The target is a DinB family protein from Chitinophaga, and the sequence shown may be just one domain of it. Its binding site combines helices with flexible-looking loops, offering hydrophobic side chains alongside histidines and charged groups.

Target sequence: MEADIRIAADSAISEMAGLLASCSQQQANQVPFAGSWTAAQVAEHIRMSVGGCVELLQGGAKPTTDRAPDAKVEDVKVFLNFDIKMQSPDFILPEDKEYDKDALVKEMENIRRGLNGALGGKDLTETLTDFDFPFLGQMTRLEVLHFATYHTLRHSHQLKKIIKTLRGVEV

The starting design is a 79-residue minibinder: NLVDEIIEALKKKFKEPDEFQLKLMDSFGKMYQDEDEENLKEMLDFVKGGSLEALEELGKKGNKKLKSFYFFILLLMDQ

Here is the predicted structure of the unmutated complex.
């Protein structure tokens, strides 16, 4: 379980990096259809969210004594699958900025290395104390890794759809 | 109060918040009721005129409540 989620997280980020790398600079910044994020915007969202998880994994932690260390994993899955895709709020307008695709790919690889480094020698069952996730509250490192993995995989599915649309391939 | 002002400002950024967005905003309200006024003012300033770059700067400050806000905003974008 713990070793498997480390591998799954690494594989998920690697997959997204590969998908983004398969796009040209123009394709990565092209809106595929009205109301959609671009490939670069999807990748930027993951860079911010999963990159943030890397920082949290290095923060303060305590032994988990009030529950099983994976008790919130199912809640994480439900939370991340509860919603239908929505448009960004007006004050967050990702399509107003052109992203450097190669730099984003490099940032995905940096996140992979940061994630692996953050977990070295640390007890995944400990509860991180420096952050409360909305709805989920404080989570263990194990639970944060599940969050990062499922969040990345959901957006890789979105990214595959974007790429297929840009290339004219129908599902 | 400042929490209510933040939630009001967020609601104005959405044309029609869905049930999940409203639940997420309610969770924010409960989580921050006793939060430091200075932190709440920074959150409000972001909501009124912030960008993704400004959001990233807030998250980098290392403050627990600003990091929670950072993820809250990212989840609102996603959800």
């Amino acid at each position: 379980m713990e070793a498997d989620i480390r591998i799954a997280a690494d594989s998920a980020i690697s997959e997204m990096a590969g998908l983004l790398a398969s796009c040209s600079q123009q394709q990565a910044n092209q809106v595929p259809f009205a109301g959609s994020w671009t490939a670069a915007q999807v990748a930027e969202h993951i860079r911010m969210s999963v990159g943030g998880c890397v920082e949290l994994l290095q923060g303060g932690a305590k032994p988990t004594t009030d529950r099983a260390p994976d008790a919130k994993v199912e809640d994480v899955k439900v939370f991340l699958n509860f919603d239908i895709k929505m448009q960004s709020p007006d004050f967050i307008l990702p399509e107003d900025k052109e992203y450097d695709k190669d730099a984003l790919v490099k940032e995905m690889e940096n996140i992979r290395r940061g994630l692996n480094g953050a977990l070295g020698g640390k007890d995944l069952t400990e509860t991180l104390t420096d952050f409360d996730f909305p709805f989920l509250g404080q989570m263990t490192r194990l639970e944060v890794l599940h969050f990062a993995t499922y969040h990345t995989l959901r957006h890789s599915h979105q990214l595959k759809k974007i790429i297929k649309t840009l290339r004219g391939v129908e599902v | 109060n400042l929490v209510d002002e933040i939630i009001e400002a967020l609601k104005k950024k959405f044309k029609e918040p869905d049930e999940f967005q409203l639940k997420l905003m309610d969770s924010f309200g409960k989580m921050y009721q006793d939060e430091d006024e200075e932190n709440l003012k920074e959150m409000l300033d972001f909501v009124k005129g912030g960008s993704l770059e400004a959001l990233e700067e807030l998250g980098k400050k290392g403050n627990k409540k600003l990091k929670s806000f950072y993820f809250f905003i990212l989840l609102l974008m996603d959800q």

All structures and binding effects described here are computed, not measured. Each step makes one or more swaps in the binder and is compared with the parent, the best design up to that point.

## Step 1: Positions 13, 24 and 78

What does K13L/L24F/D78N do? It is predicted to weaken binding, and the complex cannot be modelled with confidence. In the parent, binder K13 lies against target F91, and binder L24 against target P134 and F135. Binder D78 hydrogen-bonds to the target's H151 and H155 and forms a salt bridge with its R154. Asparagine lacks the charge for that bridge, a plausible cost, though the other swaps may contribute.

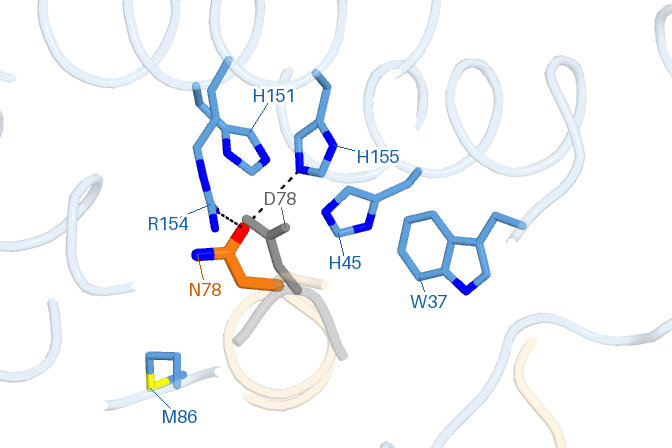
D78N is shown near target H151, R154 and H155, with the old side chain gray, the new one orange and target residues blue. Throughout, dashed lines are the polar contacts of just the one model drawn; only those that persist from model to model count as bonds in the text.

## Step 2: Position 20

How does F20L fare? Predicted affinity is about the same, and the parent stays. Binder F20, in helix 2, nestles among target F79, F82 and F135. Leucine keeps F79 and F82 but loses F135, suggesting that a smaller hydrophobic side chain can do most of this job.

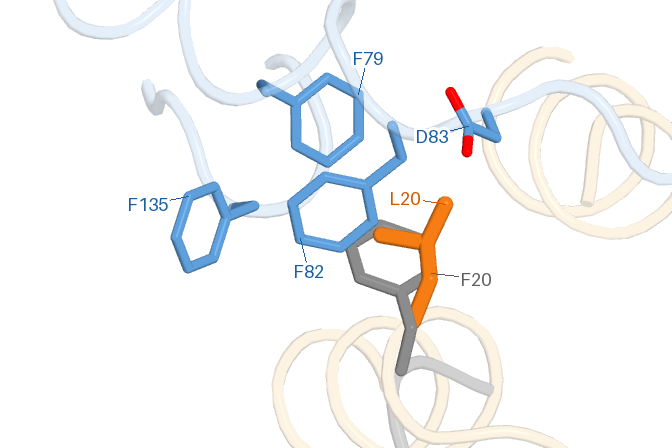
F20L is shown with target F79, F82 and F135.

## Step 3: Positions 27 and 71

What comes of S27K/F71I? Predicted binding is much weaker, with no reliable placement of the binder. Binder S27 had hydrogen-bonded to the backbone of target F135, while binder F71, in helix 5, had covered target S49, G52, C53, L56 and F131. Glycine leaves room on a helix surface that a flat ring can fill and isoleucine probably cannot. A long lysine may also fit poorly in serine's place.

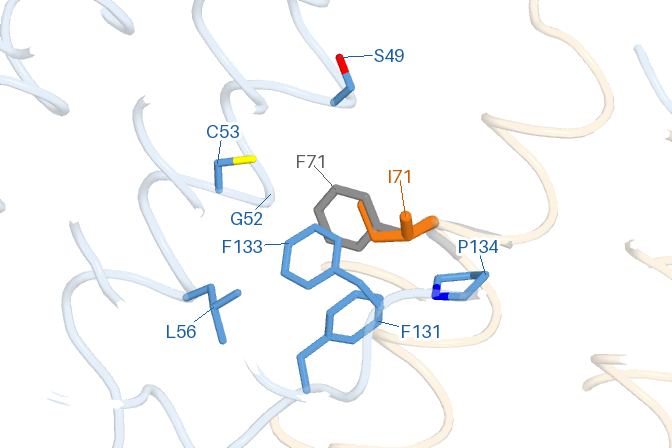
F71I is shown with target S49, G52, C53, L56 and F131.

## Step 4: Positions 20 and 56

And F20Y/E56Q? Predicted affinity decreases sharply, and no dependable complex emerges. Tyrosine adds a hydroxyl where binder F20 meets the target's phenylalanines. Glutamine removes the salt bridge from binder E56 to target R47, though it also removes a like charge near target E44. Either a buried hydroxyl or the lost bridge could be responsible.

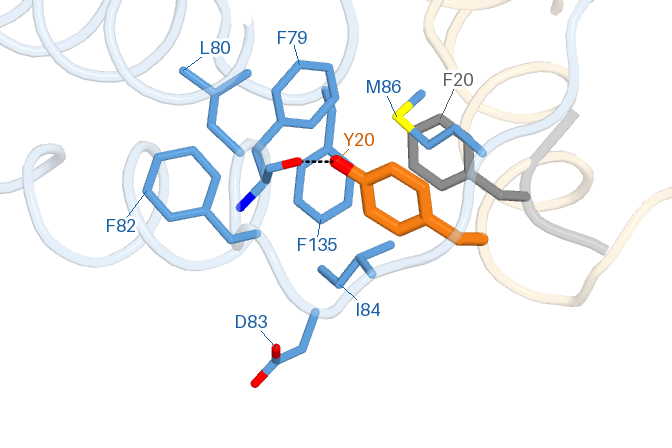
F20Y is shown with target F79, F82 and F135.

## Step 5: Position 52

What happens with L52S? The design is predicted to bind more tightly and becomes the parent. Binder L52, in helix 4, rested on target M48 and I92. Serine still touches M48 and now hydrogen-bonds to target E95 through both its backbone and its side chain. These bonds probably outweigh the lost hydrophobic contact.

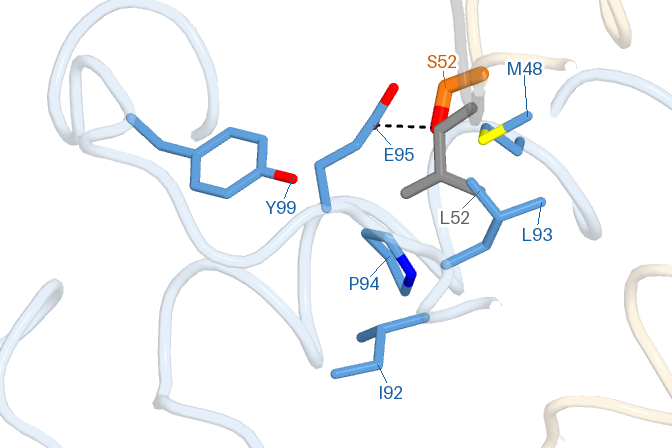
L52S is shown with target M48, I92 and E95.

## Step 6: Positions 16, 31 and 46

Where does E16D/M31A/F46L lead? Predicted binding is weaker. Binder position 16 has no lasting target contact before or after. Binder M31 had touched target D132, and binder F46 had reached target F91 and L93. Both replacements lose those contacts, so shortening these side chains likely costs useful packing.

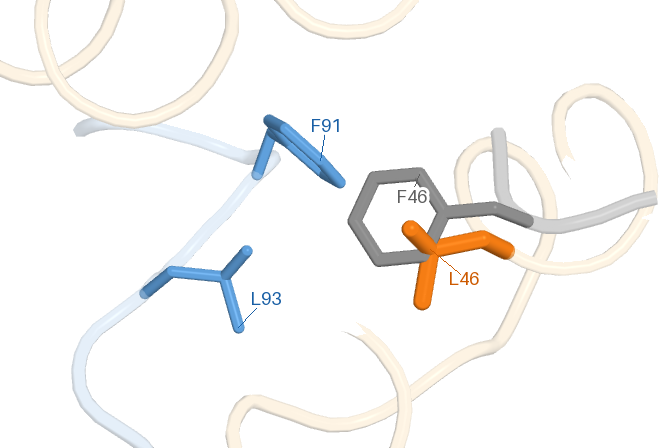
F46L is shown with target F91 and L93.

## Step 7: Positions 22, 36 and 75

How about L22K/D36S/L75I? It is predicted to weaken binding greatly, leaving the binder's position uncertain. Of these binder residues, only L75 had steady partners, the target's F79, P134 and F147. Isoleucine branches nearer the backbone and may fit that pocket badly, although L22K could also disturb the binder's own fold.

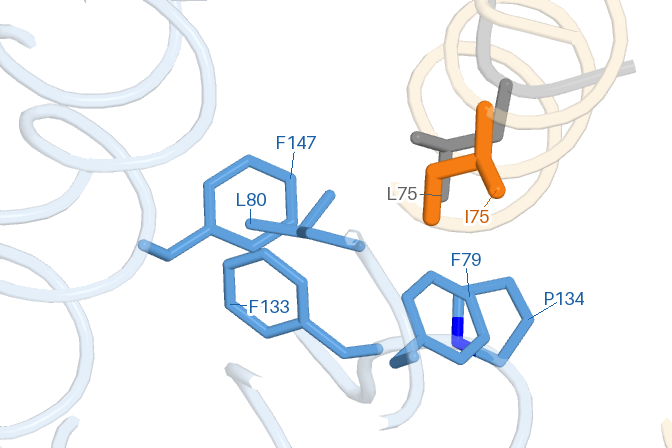
L75I is shown with target F79, P134 and F147.

## Step 8: Positions 52 and 56

What is the effect of S52D/E56A? Predicted affinity decreases steeply, and the modelled arrangement is unreliable. Aspartate puts a negative charge where binder S52 hydrogen-bonded to target E95, itself an acid. Alanine gives up binder E56's salt bridge to target R47. Both changes look unfavorable, but their shares cannot be separated.

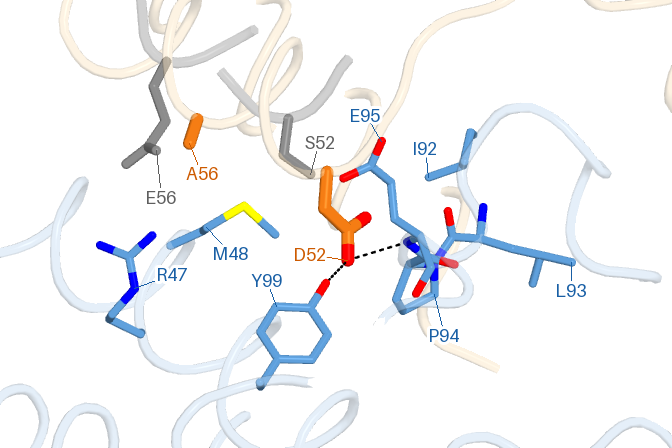
S52D/E56A is shown with target R47, M48 and E95.

## Step 9: Positions 14, 52 and 70

What does F14L/S52A/Y70K bring? This variant is predicted to bind more weakly. Binder A52 touches target E95 without serine's hydrogen bonds. Binder Y70 had leaned on target M48 and hydrogen-bonded to its backbone, whereas lysine finds no steady partner. Binder L14 merely grazes target P89, so the losses at 52 and 70 are the likelier causes.

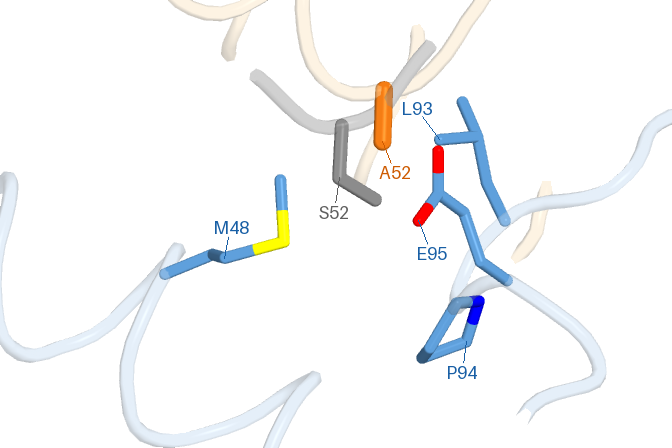
S52A is shown with target M48 and E95.

## Step 10: Positions 18, 29 and 64

How does D18S/G29K/K64R compare? Predicted affinity increases, and all three swaps carry forward. Binder R64 keeps lysine's salt bridge to target D132 and its contact with D130 and F131. Binder S18 trades contact with target K85 for a light brush with M86, and position 29 stays off the interface. The contacts do not explain the gain, though replacing glycine may steady binder helix 2.

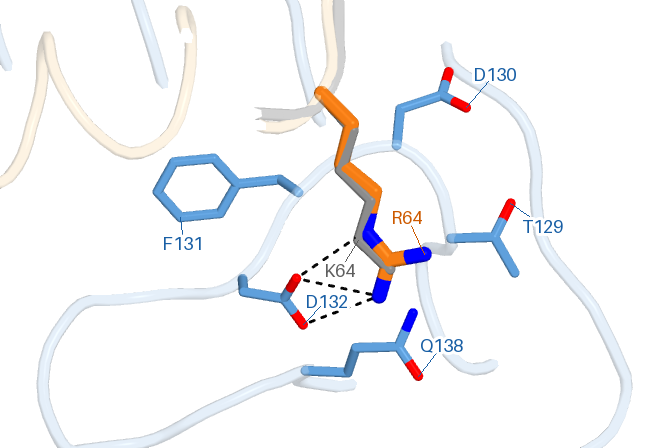
K64R is shown with target D130, F131 and D132.

## Step 11: Positions 36 and 39

What follows from D36E/N39T? Predicted binding is stronger, making this the new parent. Neither position holds a steady target contact, before or after. Elsewhere, binder L24 gains contact with target P134, and binder L55 with target M48. The benefit may be indirect, through a shift in how the binder's helices sit.

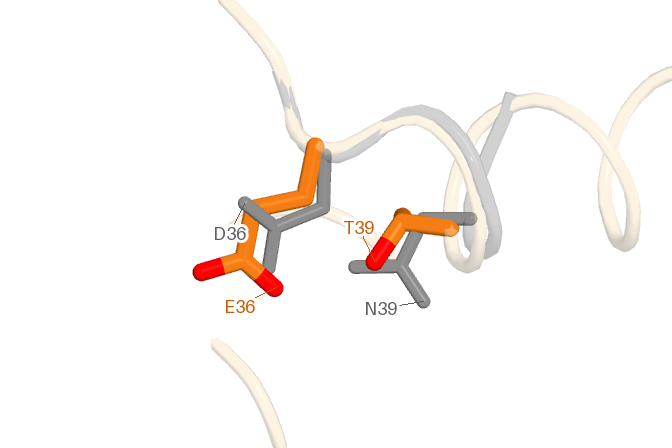
D36E/N39T is shown, with no target residue close enough to draw.

## Step 12: Positions 51, 68 and 75

How does S51T/S68F/L75V turn out? It is predicted to bind far more weakly, and no trustworthy complex results. Binder S51 only skimmed the target, but binder S68 hydrogen-bonded to the backbone of target D132. Phenylalanine cannot make that bond and may crowd the loop. Valine probably underfills the pocket of binder L75, lined by target F79, F133, P134 and F147.

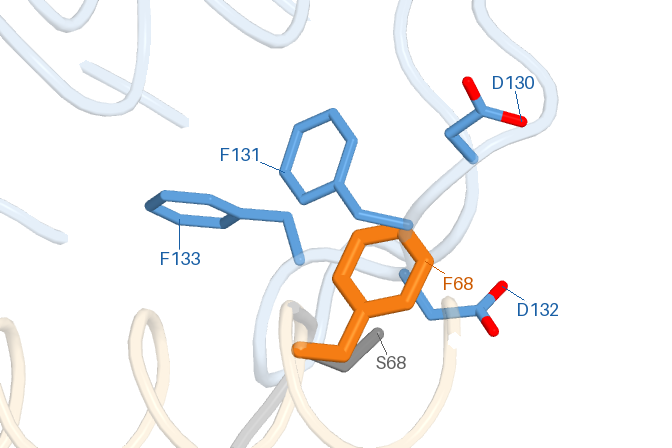
S68F, laid onto the earlier design's pose, is shown with target F131, D132 and F133.

## Step 13: Positions 13 and 52

What about K13R/S52L? Predicted affinity decreases. Binder R13 lies on target F91 just as lysine did. The restored binder L52 touches target M48 and P94 but loses the hydrogen bonds to E95. This agrees with step 5, although the arginine may play a part.

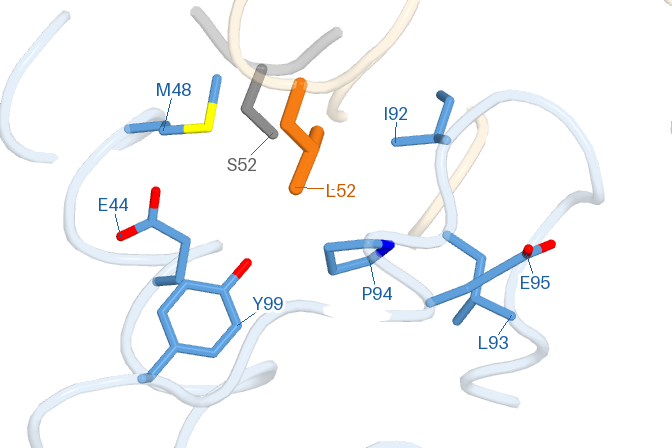
S52L is shown with target M48, P94 and E95.

## Step 14: Positions 13 and 64

What does K13F/R64Y yield? Predicted binding is far weaker. Binder F13 keeps the contact with target F91. Binder Y64 spreads across target D130, F131 and D132, but offers D132 a hydrogen bond in place of a salt bridge. Broader contact may be poor compensation for a positive charge beside this acidic loop, though K13F could share the blame.

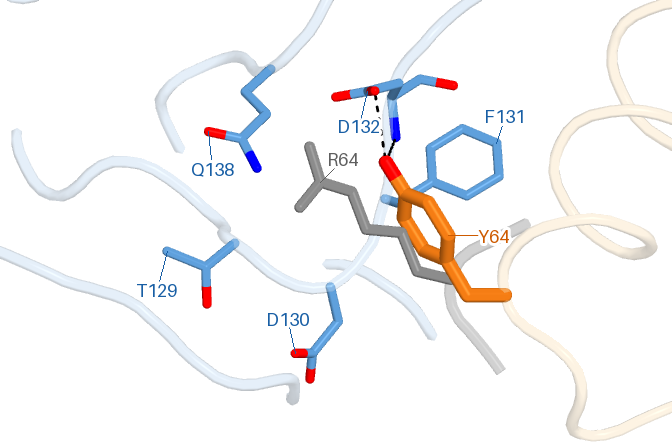
R64Y is shown with target D130, F131 and D132.

## Step 15: Position 74

What difference does L74T make? It is predicted to weaken binding markedly. Threonine touches the same target residues as binder L74, M48 and S49, while binder S27 loses its hold on target F135. Threonine is shorter, partly polar and less suited to a helix, so it probably fills this spot less well despite having the same neighbors.

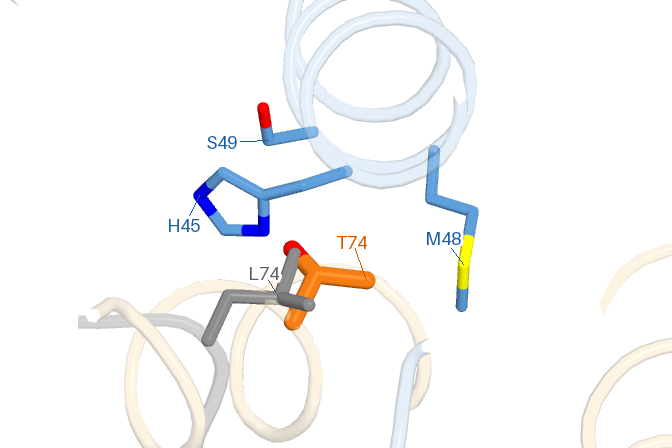
L74T is shown with target H45, M48 and S49.

## Step 16: Positions 21 and 74

And Q21D/L74V? The design is predicted to bind more weakly. Binder Q21 scarcely reached target Q87, whereas aspartate forms a salt bridge with target K85. Binder V74 still meets target M48 and S49, but binder S52 and L55 lose M48. Like threonine, valine may be too short and branched here. The milder decline could reflect its nonpolar character or the new bridge.

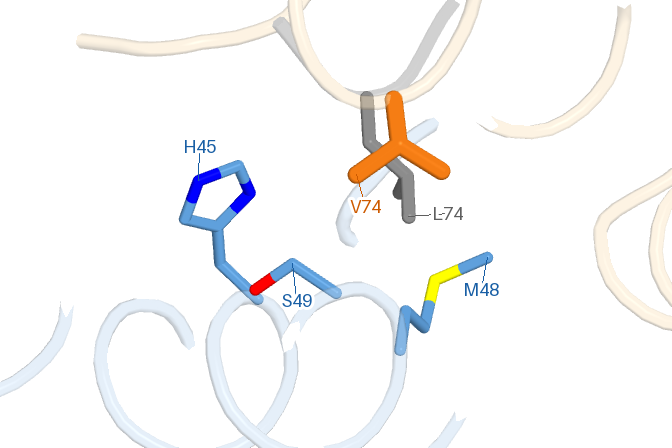
L74V is shown with target H45, M48 and S49.

## Step 17: Positions 14, 68 and 71

What results from F14L/S68H/F71I? Predicted affinity decreases greatly, and the binder cannot be placed confidently. Binder F14 had touched target Q87. Histidine brings bulk where binder S68 bonded to the backbone of target D132, and isoleucine again removes the binder's ring from beside target G52. Both variants containing F71I fare badly, though neither isolates it.

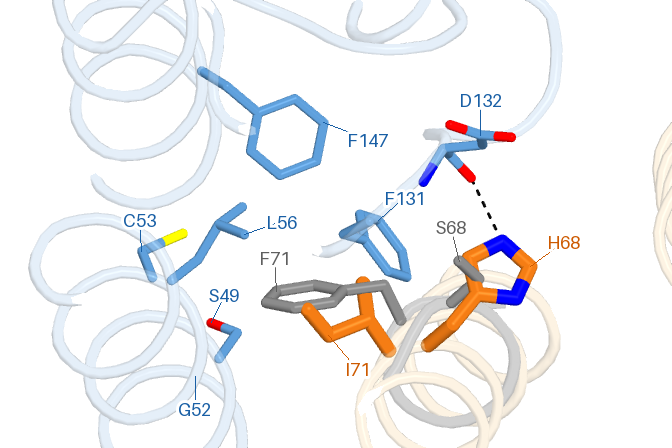
F71I and S68H are shown with target G52, C53, L56, F131 and D132.

## What this target wants

The best design comes from step 11. It carries D18S/G29K/D36E/N39T/L52S/K64R and is predicted to bind far more tightly than the starting design, with a confidently modelled interface.

Final sequence: NLVDEIIEALKKKFKEPSEFQLKLMDSFKKMYQDEEEETLKEMLDFVKGGSSEALEELGKKGNRKLKSFYFFILLLMDQ

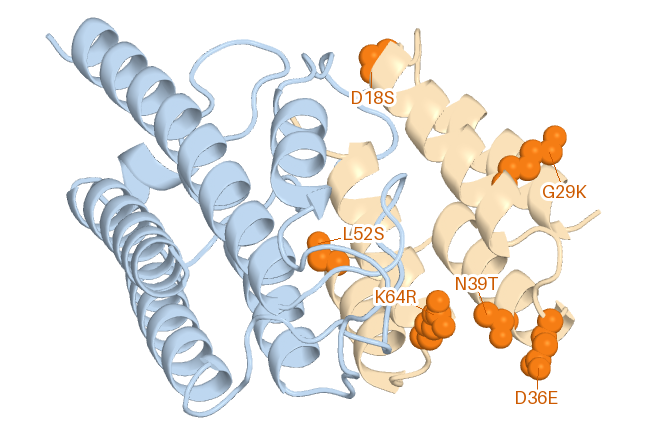
The whole final complex is shown with the target pale blue, the binder pale orange and side chains that differ from the start as orange spheres.

The predictions favor a hydrophobic center on binder helix 5: L74 against target M48 and S49, F71 over target G52, and L75 in the pocket by target F79 and F147. Around it, they favor keeping binder Y70 on target M48 and binder F46 on target F91. Binder position 20 accepts either phenylalanine or leucine.

At the edges, they favor small hydrogen-bonding residues, with binder S52 at target E95 and binder S27 and S68 at the target's loop backbone. They also favor matched charges: lysine or arginine at binder position 64 for target D132, binder E56 for target R47, and binder D78 for target R154 and the nearby histidines.

The changes to avoid are short or β-branched replacements at binder positions 71, 74 and 75, bulk at 27 or 68, an acid at 52, and loss of those charge pairs. Only the preferences at 20, 52 and 74 rest on single swaps, so the others are less certain.